Tuning a minibinder against a Bacillus cereus ADP-ribosyltransferase

The target is an ADP-ribosyltransferase from Bacillus cereus.

Target sequence: MIVYERQQVLIGRHARTENLRKSQERGREEEIKGRKALGEHLDRQLEDNNAGEVVTYTSSEGHLTRPDSIGRNDKVEIDLVHDHKHKMGEKEQTIHNDRQMRAEREMLEDKNGSHIVTISSDKPDLNGIPLHPRPSGPLAKESDIFYTDPNSGKLTRKWENNTRLPGGGR

Starting minibinder: MTEEQKEAKEQQKIVLAILRSLRRQRKATRRIGDASGSELIKKQSQIIILEIAKIEQKLNNLMAFLQEIIDQ

Predicted structure:
Amino acid sequence: MIVYERQQVLIGRHARTENLRKSQERGREEEIKGRKALGEHLDRQLEDNNAGEVVTYTSSEGHLTRPDSIGRNDKVEIDLVHDHKHKMGEKEQTIHNDRQMRAEREMLEDKNGSHIVTISSDKPDLNGIPLHPRPSGPLAKESDIFYTDPNSGKLTRKWENNTRLPGGGR
Amino acid sequence: MTEEQKEAKEQQKIVLAILRSLRRQRKATRRIGDASGSELIKKQSQIIILEIAKIEQKLNNLMAFLQEIIDQ
Repeated sequence: MIVYERQQVLIGRHARTENLRKSQERGREEEIKGRKALGEHLDRQLEDNNAGEVVTYTSSEGHLTRPDSIGRNDKVEIDLVHDHKHKMGEKEQTIHNDRQMRAEREMLEDKNGSHIVTISSDKPDLNGIPLHPRPSGPLAKESDIFYTDPNSGKLTRKWENNTRLPGGGR
Repeated sequence: MTEEQKEAKEQQKIVLAILRSLRRQRKATRRIGDASGSELIKKQSQIIILEIAKIEQKLNNLMAFLQEIIDQ
């Protein structure tokens, strides 16, 4: 009993681990596309902060963060911080103004810098709006939000605050 | 929690206090440069800002290392 049940648990762990690996791989693939598309849109070179020497930041709340992308101005200071959020699932998901987002904006506060989130989804768009990853009202108010298309790798639109949003309390 | 993990948490509090102080100093130095009409003062202020930022980066690396100890 014990050996057979342990083998079934290990098989289940491998399946969950493989699903997590695929999700992380898809997220990294779309992050790279998002960084490139954003850099082209802004006419700026953005650093891949998930490779090489990475920049970390500890917020005043004590939260450690590592943004996906860094932009530096002519004075070599970080004045742009970018994260990419890719969703593979079928459920509606809201991207909230959480501790990570606040920490990333804190990195920029004395430089009047730009906090940018790019979003992609494996679900088809409906009328030009990705079906399930949406920024919350507070996030959209404090950050610039763009969408990328996984197939073309290009920016498709910028989220505008005049678009109706569910769950605007976070 | 081991004694090593407890020490790392206490060290993180100290490092965070140092980071908060350095951030205030960097911001104050920026105000000096922003308010000055002297290009020399603006240039010197920018040099100081970048040196403070380098120290902050090292302290953030230390924070990450301490976090690894806590998470082991």

All structures and outcomes here are computed predictions, and none has been checked by experiment.

The first variant, R23Y/L50F, ranked far worse than the starting design. Binder R23 had formed a salt bridge with target E106 and hydrogen bonds to target Y57 and the T58 backbone, while binder L50 only grazed the target. The variant could not be placed reliably. Losing the positive charge is a plausible cause, though the bulkier phenylalanine may have contributed.

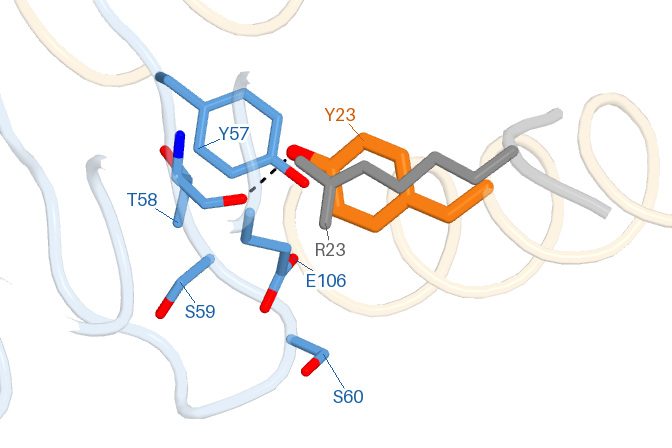
R23Y beside target Y57, T58 and E106, with the old side chain in gray, the new one in orange and target residues in blue. These views use one predicted model apiece and draw its polar contacts as dashes; the text follows the consensus of the predictions, so the two can differ.

R26L/A64M left the ranking about level. On the binder's first helix, leucine gave up R26's salt bridge to target D110, but also removed a positive charge near target K111. On the second helix, methionine reached target L64, which alanine had hardly met. Gains and losses may have cancelled, and the starting design remained the current lead.

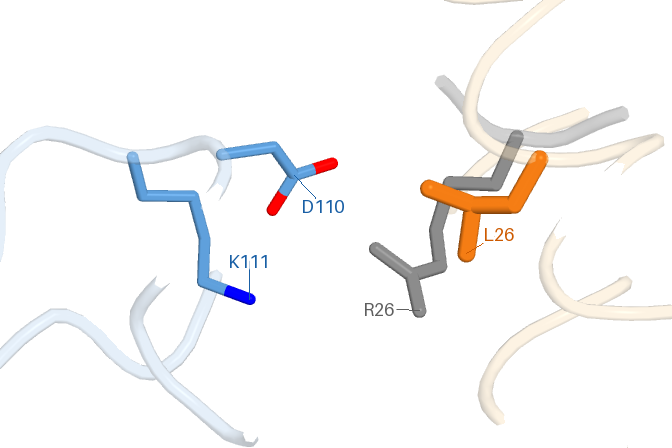
R26L with target D110 and K111.

L19I/Q57E ranked worse. Isoleucine brushed target T58 much as leucine had, and glutamate lost the faint contact that binder Q57 had with target V54. Such small changes do little to explain the drop.

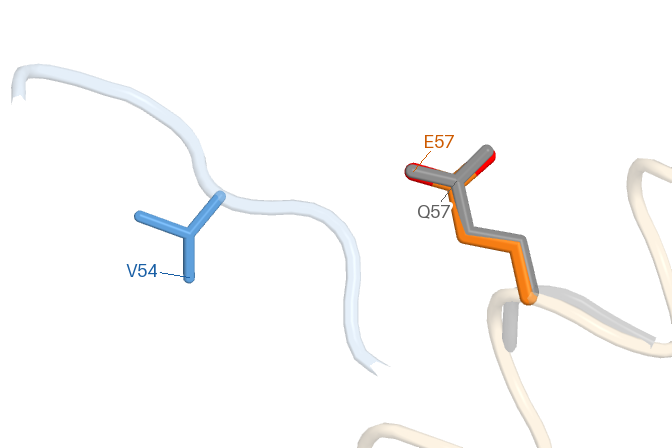
Q57E with target V54.

With R23K/Q25K, the design ranked better and became the current lead. Binder K23 gave up arginine's contacts with target Y57 and T58, but formed salt bridges to both E106 and E109 on a target helix. Binder L16 also settled against target G62. Position 25 had no lasting contact before or after, so lysine's fit to the acidic pair is the likelier explanation, though it was not tested alone.

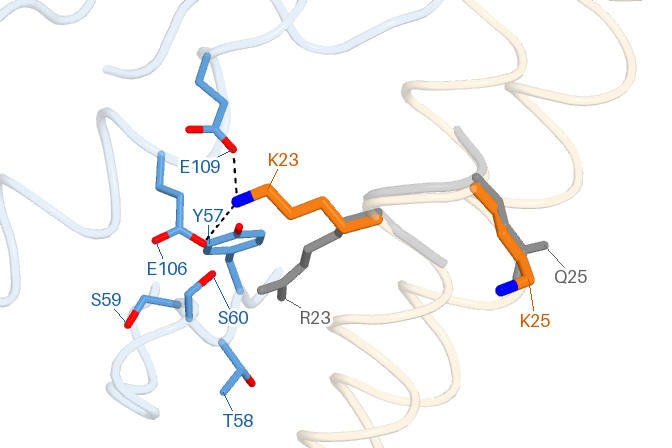
R23K/Q25K with target Y57, T58, E106 and E109.

Q57N/N61V ranked far worse than that lead. Binder N57 traded glutamine's packing against target V55 for hydrogen bonds to the backbone of V54 and T56, and the backbone of binder V61 also bonded to T56. On the first helix, however, L16 left target G62, K23 lost target E109, and R26 switched from target D110 to E109. The local gains may have come at the cost of the fit elsewhere.

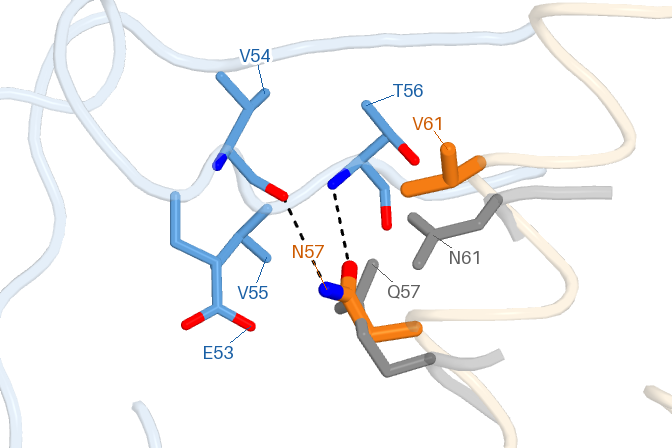
Q57N/N61V with target V54, V55 and T56.

Next came Q46H/N60S/N61V, which ranked better and was carried forward. Binder H46 kept the hydrogen bond to target E77, added one to the K75 backbone, and lay against both residues. The smaller binder S60 still bonded to target T58, while V61 made no lasting contact. Binder L19 now rested on T58, and K23 bonded to target Y57 and the T58 backbone while letting go of E109. Serine may have let the helices sit closer to this strand, but the credit belongs to the mutations as a set.

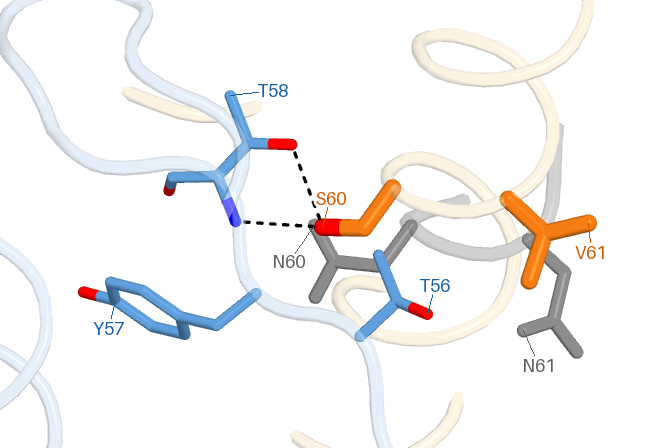
N60S/N61V with target T56, Y57 and T58.

E56W/Q57F ranked far worse, and no dependable binding mode emerged. In the current lead, binder Q57 hydrogen-bonded to the backbone of target V54 and T56, and binder E56 skimmed target Y57. Phenylalanine's side chain cannot make such bonds, and the large rings may have crowded this stretch of the target.

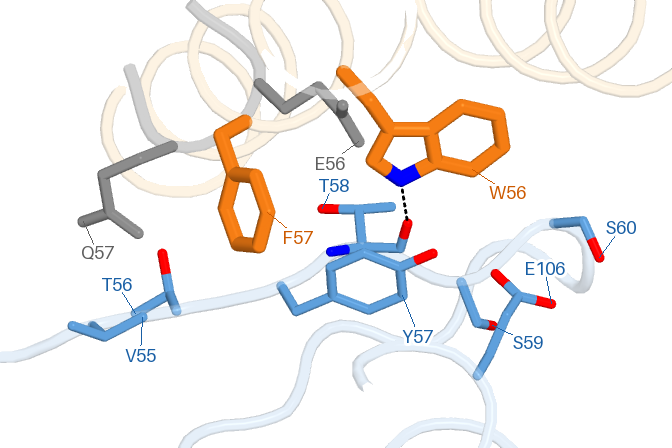
E56W/Q57F with target V55, T56 and Y57.

The ranking also fell a long way with R30H/E56F/S60L, whose position on the target was uncertain. Binder R30 had made salt bridges to target E77 and D110, a job for which histidine is short and usually uncharged. Leucine removed the hydroxyl that binder S60 offered target T58, and phenylalanine added bulk near target Y57. Any of these could have done the damage.

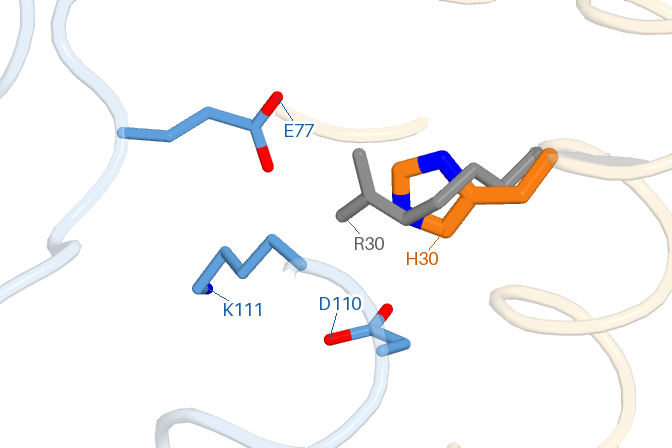
R30H overlaid on the earlier design's pose, with target E77, D110 and K111.

R26D/R30Y ranked far worse, again without a trustworthy pose. Both binder arginines had paired with target D110, and R30 also with E77. The mutations removed those positive charges and put a negative one near D110, probably turning attraction into repulsion.

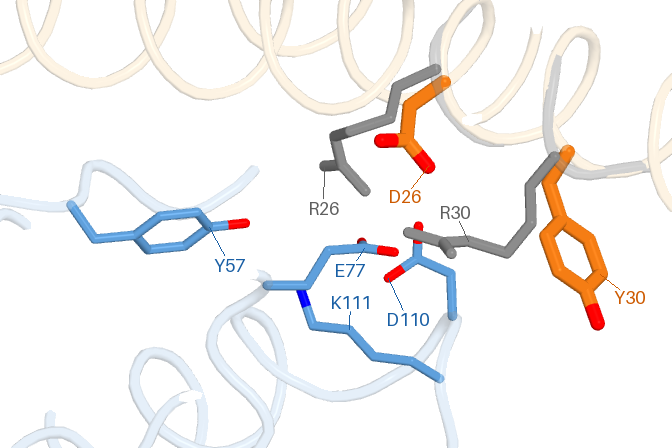
R26D/R30Y overlaid on the earlier design's pose, with target E77, D110 and K111.

For K27Y/M63H, the result was a far worse rank and no convincing placement. Binder K27 had lain along target E109 and formed a salt bridge with it, which tyrosine cannot do. Binder M63 had nestled against target T58 and L64, where a rigid, polar histidine may fit less well than a flexible, greasy chain.

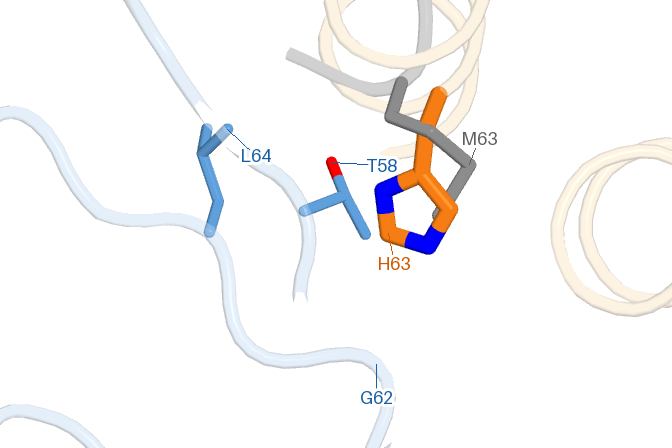
M63H with target T58, G62 and L64.

L16R/R26S ranked far worse, leaving the binder's position unresolved. Binder L16 had covered target G62, where the absence of a side chain allows close nonpolar contact. Serine lost R26's salt bridge to target D110. Since an earlier variant had lost that bridge and held level, suspicion leans toward the arginine at 16, though the backgrounds differed.

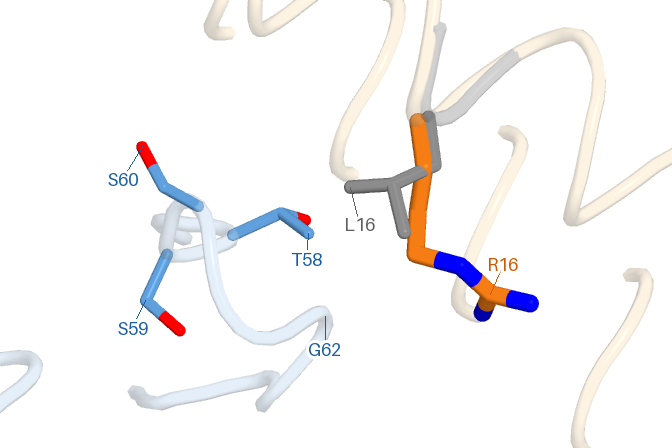
L16R overlaid on the earlier design's pose, with target S60 and G62.

L16A/E56D/M63S likewise ranked far worse and produced no reliable complex. Every mutation shortened a binder side chain. E56 had little contact to lose, but L16 and M63 had covered target G62, T58 and L64, so the loss of nonpolar packing is a reasonable explanation.

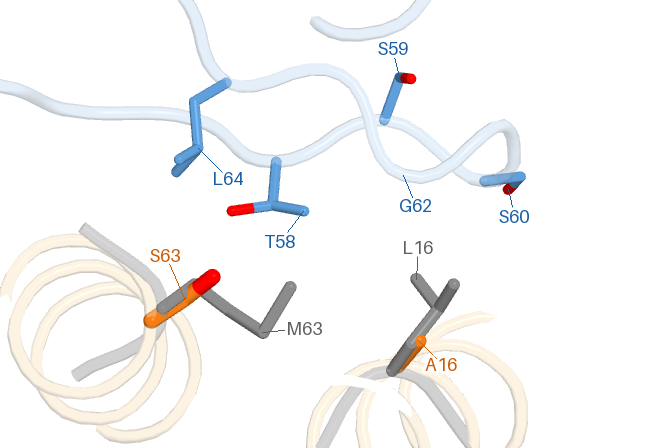
L16A/M63S overlaid on the earlier design's pose, with target T58, G62 and L64.

H46Y/L50F/A64M ranked far worse. Tyrosine still leaned on target K75 but lost histidine's hydrogen bonds to the K75 backbone and E77. Binder F50 made no lasting contact, and binder M64 touched target L64, as alanine already did in this lead. Binder S60 gained hydrogen bonds to target T56 and the Y57 backbone, which apparently did not make up for the losses at 46.

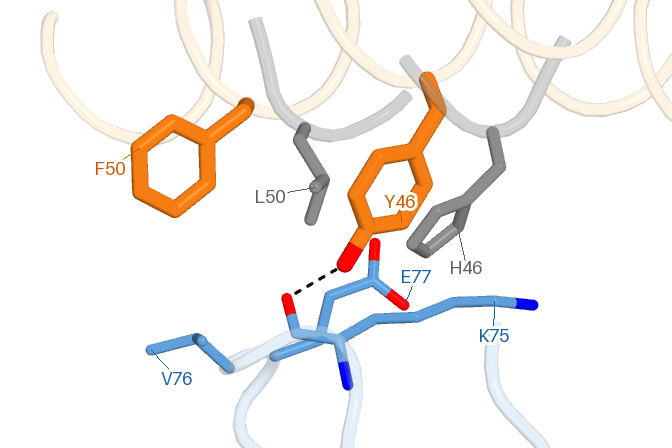
H46Y/L50F with target K75, V76 and E77.

E39D/A53T/Q57N ranked better and took over as the current lead. Binder positions 39 and 53 had no lasting target contact before or after. Binder N57 kept only the hydrogen bond to the target T56 backbone, and binder Q67 drew back from target L64, so the contacts do not explain the gain. N57 and V61 had fared badly together earlier, which suggests that their effect depends on the surrounding residues.

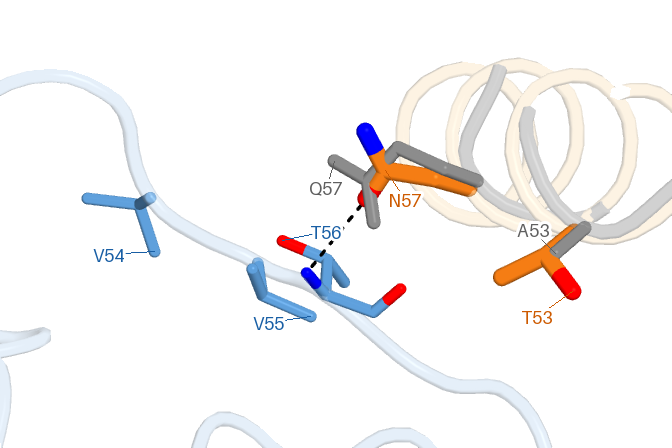
A53T/Q57N with target V54, V55 and T56.

R20Q/R30Q/Q67T ranked far worse, with no credible docking position. Binder R20 had donated a hydrogen bond to the backbone of target S60, and binder R30 had joined target E77 and D110. Glutamine can donate hydrogen bonds but lacks arginine's reach and charge. Binder Q67 had only brushed target L64, making the arginines the likelier losses.

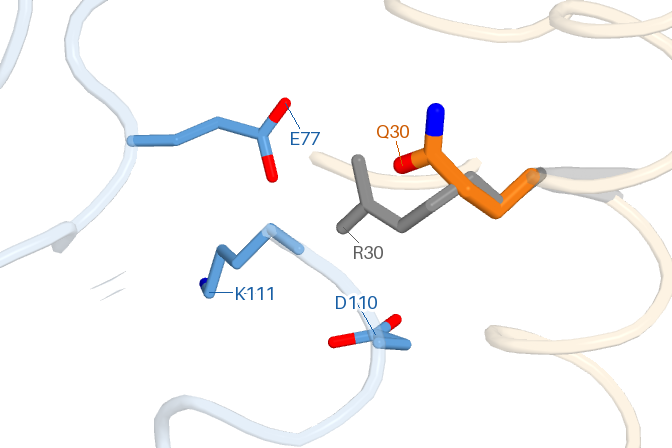
R30Q overlaid on the earlier design's pose, with target E77, D110 and K111.

V61H/L62E ranked better and was kept. Where valine had scarcely met target T56, histidine rested against it and hydrogen-bonded to the backbone of target V54. A ring that can both pack and donate a hydrogen bond seems well suited to this loop. Binder position 62 had no lasting contact either way, though an indirect effect cannot be excluded.

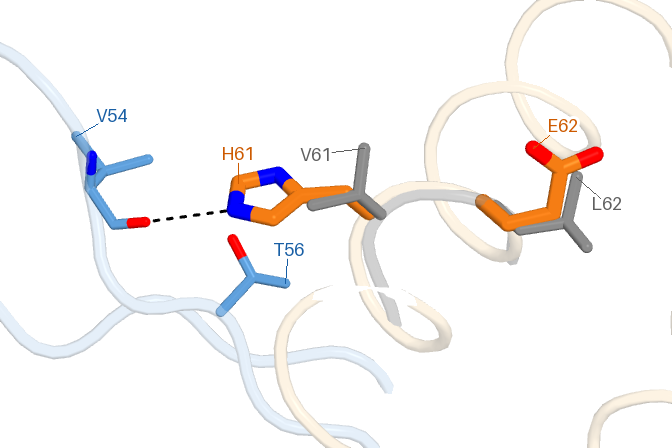
V61H/L62E with target V54 and T56.

That variant was the best overall. It ranked far better than the start, with a confidently predicted interface, and carried R23K/Q25K/E39D/Q46H/A53T/Q57N/N60S/N61H/L62E.

Final minibinder: MTEEQKEAKEQQKIVLAILRSLKRKRKATRRIGDASGSDLIKKQSHIIILEITKIENKLSHEMAFLQEIIDQ

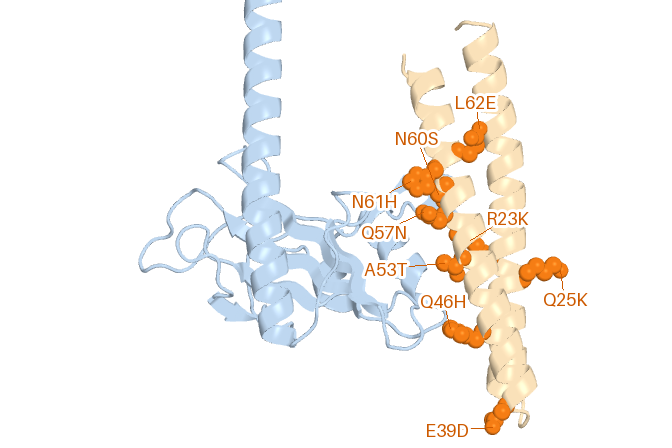
The final complex, with the target in pale blue, the binder in pale orange and side chains that differ from the start as orange spheres.

For this target, the predictions favor long, positive side chains along the binder's first helix, facing an acidic patch: K23 at target E106, K27 at E109, R26 at D110, and R30 between E77 and D110. Every variant that replaced R30 ranked far worse, although each carried other mutations, while R26 appeared more negotiable.

They also favor modestly sized hydrogen-bonding residues on the second helix, often meeting the target's backbone: H46 at target K75 and E77, N57 at T56, S60 at T58, and H61 at V54. On the first helix, R20 bonds to the backbone of target S60. Nonpolar side chains complete the modelled interface, with binder L16 on target G62, L19 on T58, and M63 on T58 and L64.

With the caveat that every mutation was tested alongside others, the predictions argue against stripping positive charge from the residues facing the acidic patch, making binder positions 16 and 63 small or polar, and placing bulky aromatics at binder positions 50, 56 or 57.